The target is a bacterial DUF2267 domain-containing protein.

Target sequence: MAERGLEGIDETVQLTYTWIDEVAERMGSDRHHGFQALRTFLQLLRDHLQVDEAAQLAAQLPVLLRGFFYEGWDPGHDLLHERGGDEFVARFMERCPVKTIDPEKAIPAAWAVLRKHVSAGEVEDVFQSLPKGVRELLERA

Starting minibinder: MSEEEIEFNLEILSHFVQGLGGLLRVKKIDKSEKARELLKRLQEAVKKGDLEELSETFFEFLEFIEENQ

Folding the sequences together gives this model.
Amino acid sequence: MAERGLEGIDETVQLTYTWIDEVAERMGSDRHHGFQALRTFLQLLRDHLQVDEAAQLAAQLPVLLRGFFYEGWDPGHDLLHERGGDEFVARFMERCPVKTIDPEKAIPAAWAVLRKHVSAGEVEDVFQSLPKGVRELLERA
Amino acid sequence: MSEEEIEFNLEILSHFVQGLGGLLRVKKIDKSEKARELLKRLQEAVKKGDLEELSETFFEFLEFIEENQ
Repeated sequence: MAERGLEGIDETVQLTYTWIDEVAERMGSDRHHGFQALRTFLQLLRDHLQVDEAAQLAAQLPVLLRGFFYEGWDPGHDLLHERGGDEFVARFMERCPVKTIDPEKAIPAAWAVLRKHVSAGEVEDVFQSLPKGVRELLERA
Repeated sequence: MSEEEIEFNLEILSHFVQGLGGLLRVKKIDKSEKARELLKRLQEAVKKGDLEELSETFFEFLEFIEENQ
């Protein structure tokens, strides 16, 4: 029997699962943890970017991840700025719905997967938009 | 497909649909009557767990996005 409802979007779902499963593997955790870590990380990155910069990054995401990227987006909000990596980690913990996720594993995992799939130029542009303490956190990944 | 896989697929699609308003706004097509209709259909299909309608509407949505790139 054909799989109902997802047969016609299977390629897009599989591409999204590739990213999610890569994050989960790097975290040493399950698929749901990978999903929530990736979604939370993308949304945090989004909130550090001006609207045009966020759109440029989103254009390189599979369409399902692009939806996650824009979920809860307020284009009129002030950009986030952390004094150091610890504040970024605290925001990750605050926003992530799964409180048992270890941000010290999740954040580097999500960043590594993003770097794997997004063009080097775009990764560099995003990286340079982040506060110094966040950049130092991501470099330790 | 197991019940767990179906539930996970519906969860990720629900979050996707919740982000569509922002996606459409960035492309400056959020006020299109077709975009609003497709979004409403997607939202209803996710709420009902209607995977067949979700698949059909998702493809219509992708075509619409491609036409408006």

All structures and binding outcomes here are computed by a structure prediction model rather than measured.

The first mutant pairs I12L with L51Q and is predicted to leave binding about the same. In the binder's first helix, L12 keeps isoleucine's hold on target F35 and F68 and also reaches Y17 and I20. In the third helix, Q51 rests on target L6 instead of G5. Neither edit is kept.

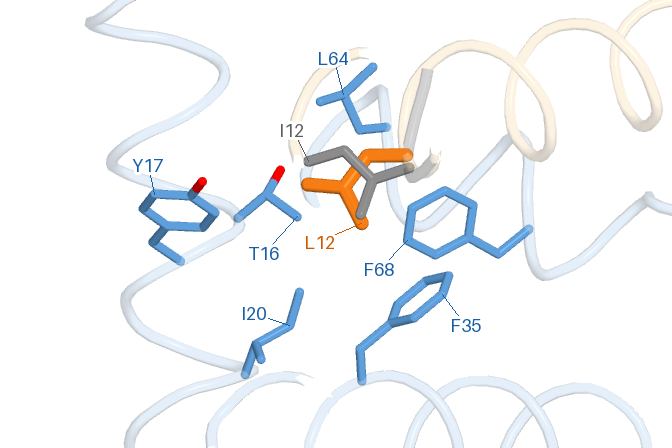
I12L near target Y17, I20, F35 and F68, with the old side chain in gray, the new one in orange and target residues in blue. Throughout, dashed lines are the polar contacts of just the one model drawn; the discussion ignores those that don't recur across predictions.

L51N, on its own, is expected to hurt binding badly. The leucine lay against target G5, and with asparagine the model finds no reliable placement for the binder. Polarity alone seems an unlikely cause, since glutamine was tolerated alongside I12L. The shorter side chain may matter.

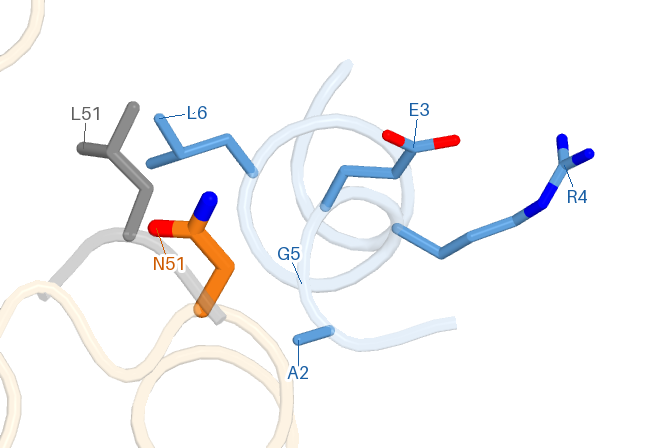
L51N beside target R4, G5 and L6.

Combining F58K and F59I is predicted to impair binding. Binder F58 sat against target I9, T12, V63 and L64, a largely nonpolar patch, whereas lysine only grazes I9 and V13. I59 keeps target I9 and trades G8 for L6. Losing the ring at 58 is a plausible cost, though the edits are not tested separately.

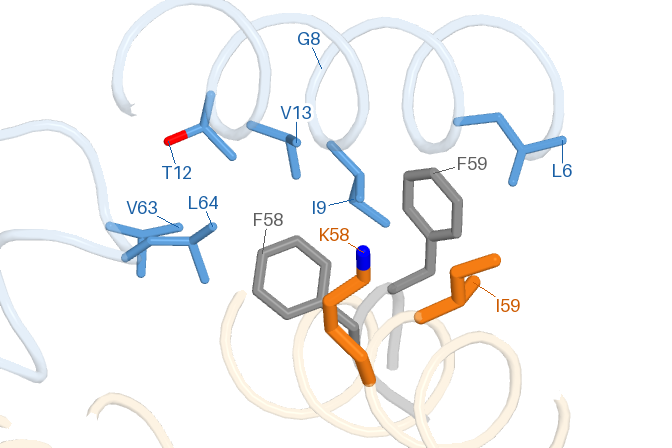
F58K and F59I with target L6, I9, T12, V63 and L64.

R25Y is expected to help. The binder's arginine only brushed target W73 and P75, but tyrosine settles against P75, and neighboring binder V26 picks up target A55. Aromatic rings often stack well on proline, which may explain the gain. This becomes the best design so far.

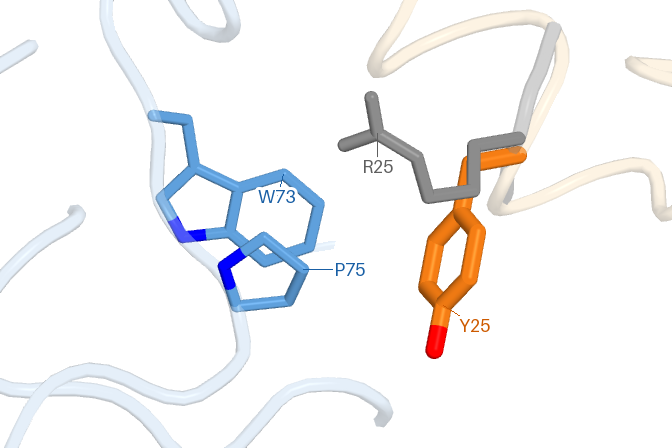
R25Y next to target W73 and P75.

With F16M and L51T, the mutant is expected to be a much weaker binder. Binder F16 had rested on target V63, L64 and G67, and L51 on target L6. The model now cannot settle on a bound arrangement, and either edit could be responsible.

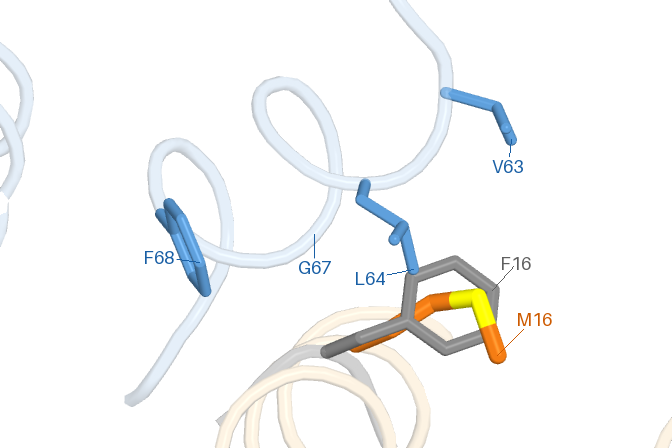
F16M facing target V63, L64, G67 and F68.

E11D together with Q18G is predicted to impair binding. Binder E11 hydrogen-bonded to target H32 and Q36 and leaned on F35, but aspartate, one carbon shorter, makes neither bond. Glycine at 18 gives up the packing against target E71 and may also loosen the helix. A new salt bridge from binder E63 to target R4 does not make up the difference.

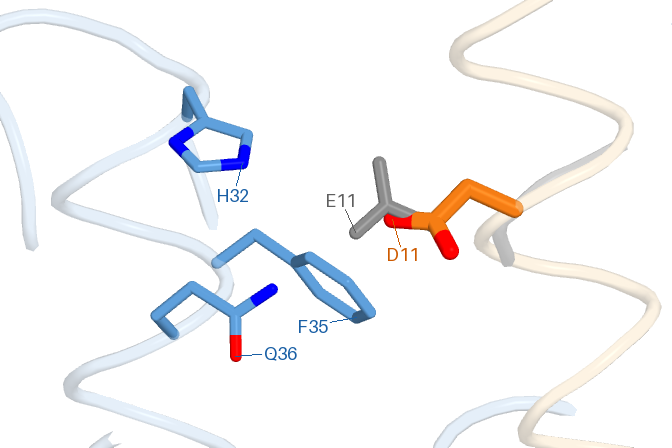
E11D near target H32, F35 and Q36.

The pair L23F and F58Y is expected to hurt. F23 meets target R66 and Y70, as leucine did. Y58 keeps target I9 and T12 and hydrogen-bonds to T12, but loses L64. The hydroxyl may draw the ring away from nonpolar packing, although the bulkier F23 could also be the cost.

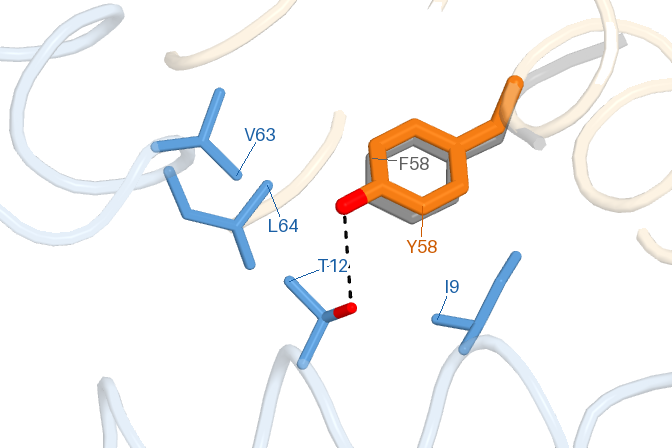
F58Y among target I9, T12, V63 and L64.

I6L makes little difference to predicted binding. The binder's isoleucine touched the target's L6, and its replacement has no lasting contact with the target. That contact appears dispensable, and the edit is not carried forward.

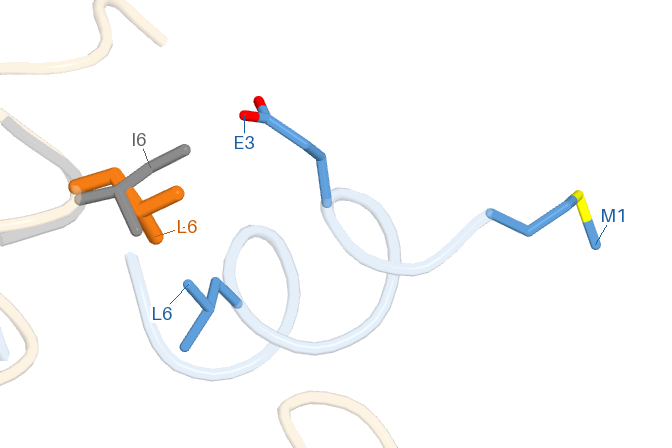
Binder edit I6L near target M1, E3 and L6.

F59D with L62I is predicted to improve binding. Binder F59 lay on target G8 and I9, while aspartate sits against G5. I62 keeps leucine's contact with target V63, which binder F58 now also reaches. The third helix may be seating better, though neither edit can be credited alone. Both join R25Y in the best design so far.

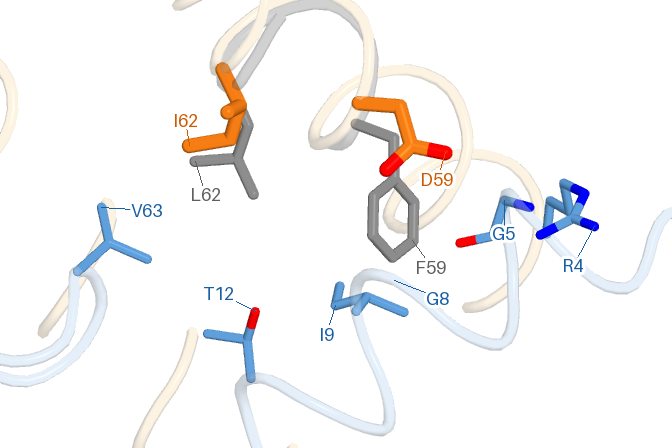
F59D and L62I with target G5, G8, I9 and V63.

E5Y is expected to hurt considerably. The binder's glutamate hardly met target Y17, and tyrosine only skims R31. Elsewhere, binder E11 loses its hydrogen bond to target Q36, binder F16 leaves target V63, and binder L23 leaves target R66, while a few other contacts form. This suggests a shifted binder, but the contacts at position 5 do not explain why.

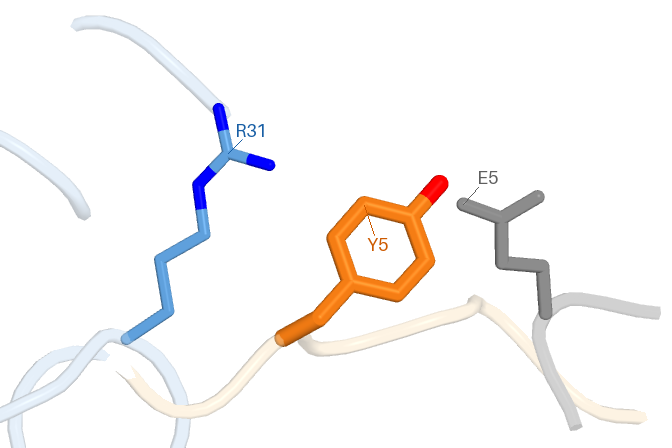
E5Y near target R31, with the old binder laid onto the new pose.

Q18T is predicted to impair binding severely. The binder's glutamine lay along target E71, and with threonine no dependable complex emerges. Like the glycine tried earlier, threonine has less reach and favors helices less than glutamine does, so either property may count.

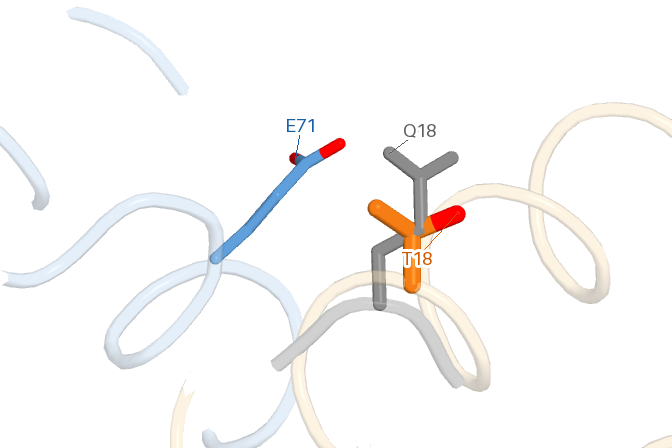
Q18T beside target E71.

The G19S mutant is expected to be a far weaker binder. Binder G19 sits just within reach of target G67, Y70 and E71, and serine leaves the model without a convincing docked position. The helix probably passes so close to the target here that even a small side chain gets in the way.

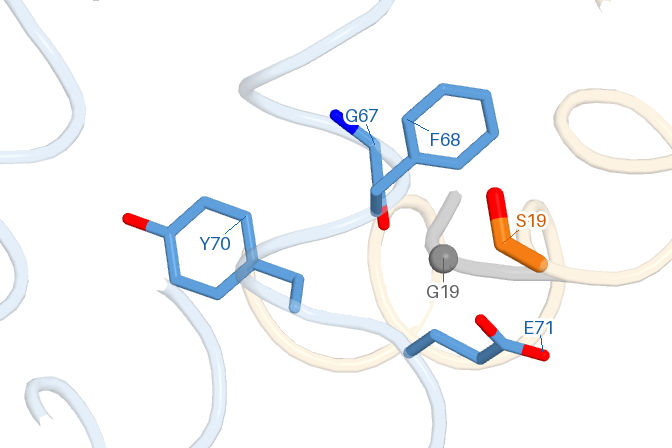
G19S facing target G67, F68, Y70 and E71.

F16Y is predicted to impair binding sharply. Tyrosine keeps the binder phenylalanine's contacts with target V63, L64 and F68 and adds G67, while binder F58 loses target V63. The likely problem is a hydroxyl pushed into a nonpolar site with no hydrogen-bond partner. With the earlier F16M mutant, this suggests a specific preference for phenylalanine.

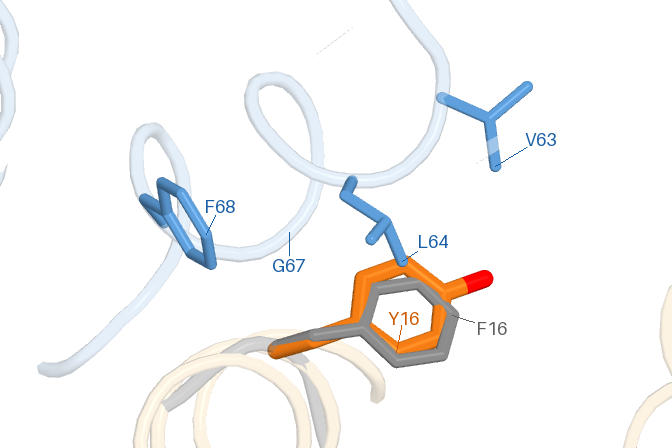
F16Y against target V63, L64, G67 and F68.

Together, H15W and S55K are expected to hurt a great deal. W15 covers target F35, R39, F68 and E71 as histidine did, but loses the hydrogen bond to E71. K55 gains a salt bridge to target D10 while giving up serine's hydrogen bonds to the backbone of target G5 and L6. Binder E11 also loses target H32, F35 and Q36. Either larger side chain could be disturbing the fit.

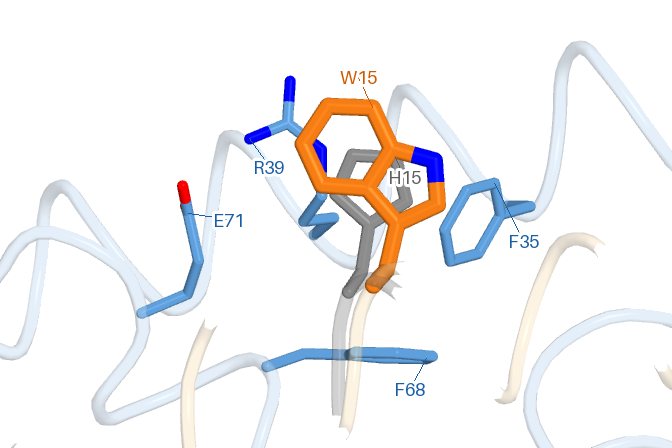
H15W with target F35, R39, F68 and E71.

F8R is expected to make a weaker binder. The binder's phenylalanine nestled among target Y17, R31, H32 and F35. Arginine loses that packing and brings a positive charge close to target R31, where repulsion is likely. Binder E11's hydrogen bonds to target H32 and Q36 disappear as well.

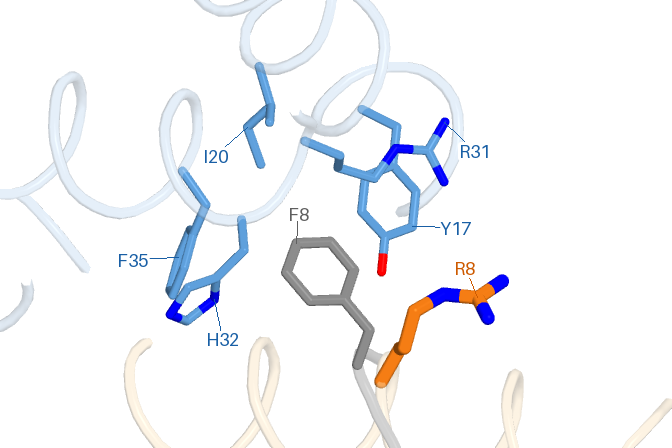
F8R among target Y17, R31, H32 and F35.

I12M plus L23I is predicted to improve binding. M12 retains target F35 and F68 and extends to Y17, while I23 stays on target R66 and Y70. Binder Y25 gains target W73, and binder F58 gains target G8. Flexible methionine may suit this aromatic site, but leucine also reached Y17 in a mutant with no predicted gain, so the credit cannot be assigned to either edit. Both are kept.

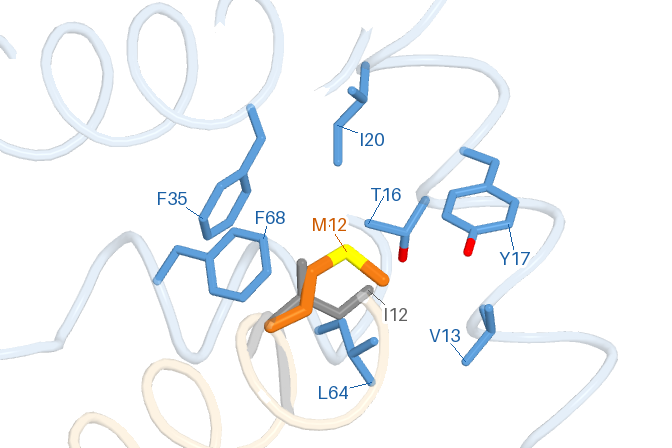
I12M near target Y17, F35 and F68.

The best design overall carries I12M, L23I, R25Y, F59D and L62I, and is expected to be a much stronger binder than the starting one.

Final sequence: MSEEEIEFNLEMLSHFVQGLGGILYVKKIDKSEKARELLKRLQEAVKKGDLEELSETFDEFIEFIEENQ

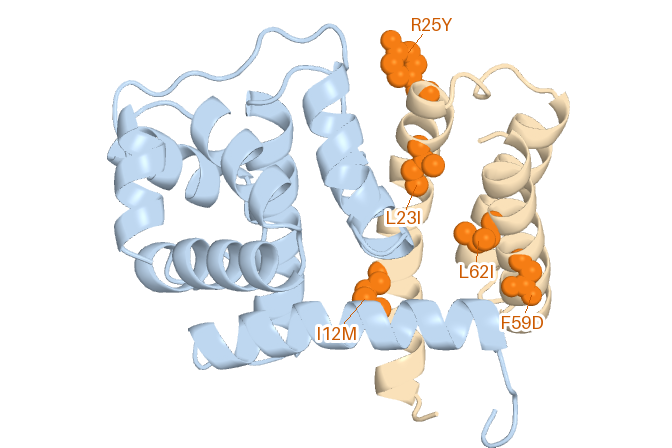
The final complex, with the target in pale blue, the binder in pale orange and side chains that differ from the start as orange spheres.

For this target, the predictions favor a first helix with a closely fitted nonpolar face. That means phenylalanine at binder position 8 against target Y17, R31, H32 and F35, an aliphatic chain such as methionine at 12 against target F35 and F68, and phenylalanine at 16 on target V63, L64 and F68. Farther along, they favor isoleucine at 23 against target R66 and Y70, and tyrosine at 25 on target W73 and P75. In the third helix, binder F58 covers target I9, T12, V63 and L64, with binder I62 also on V63, while position 59 needs no ring.

The favored polar residues have particular reach and bonding partners: binder E11 bonds to target Q36, binder H15 bonds to target R39 and E71, and binder Q18 lies along E71. Binder position 19 is best left as glycine.

The predictions argue against a positive charge near target R31, a hydroxyl on the ring at binder position 16, tyrosine at 5, and short replacements at 18 or 51. Less certainly, because these edits came in pairs, they also discourage shortening binder E11, enlarging H15 or S55, and making F58 more polar.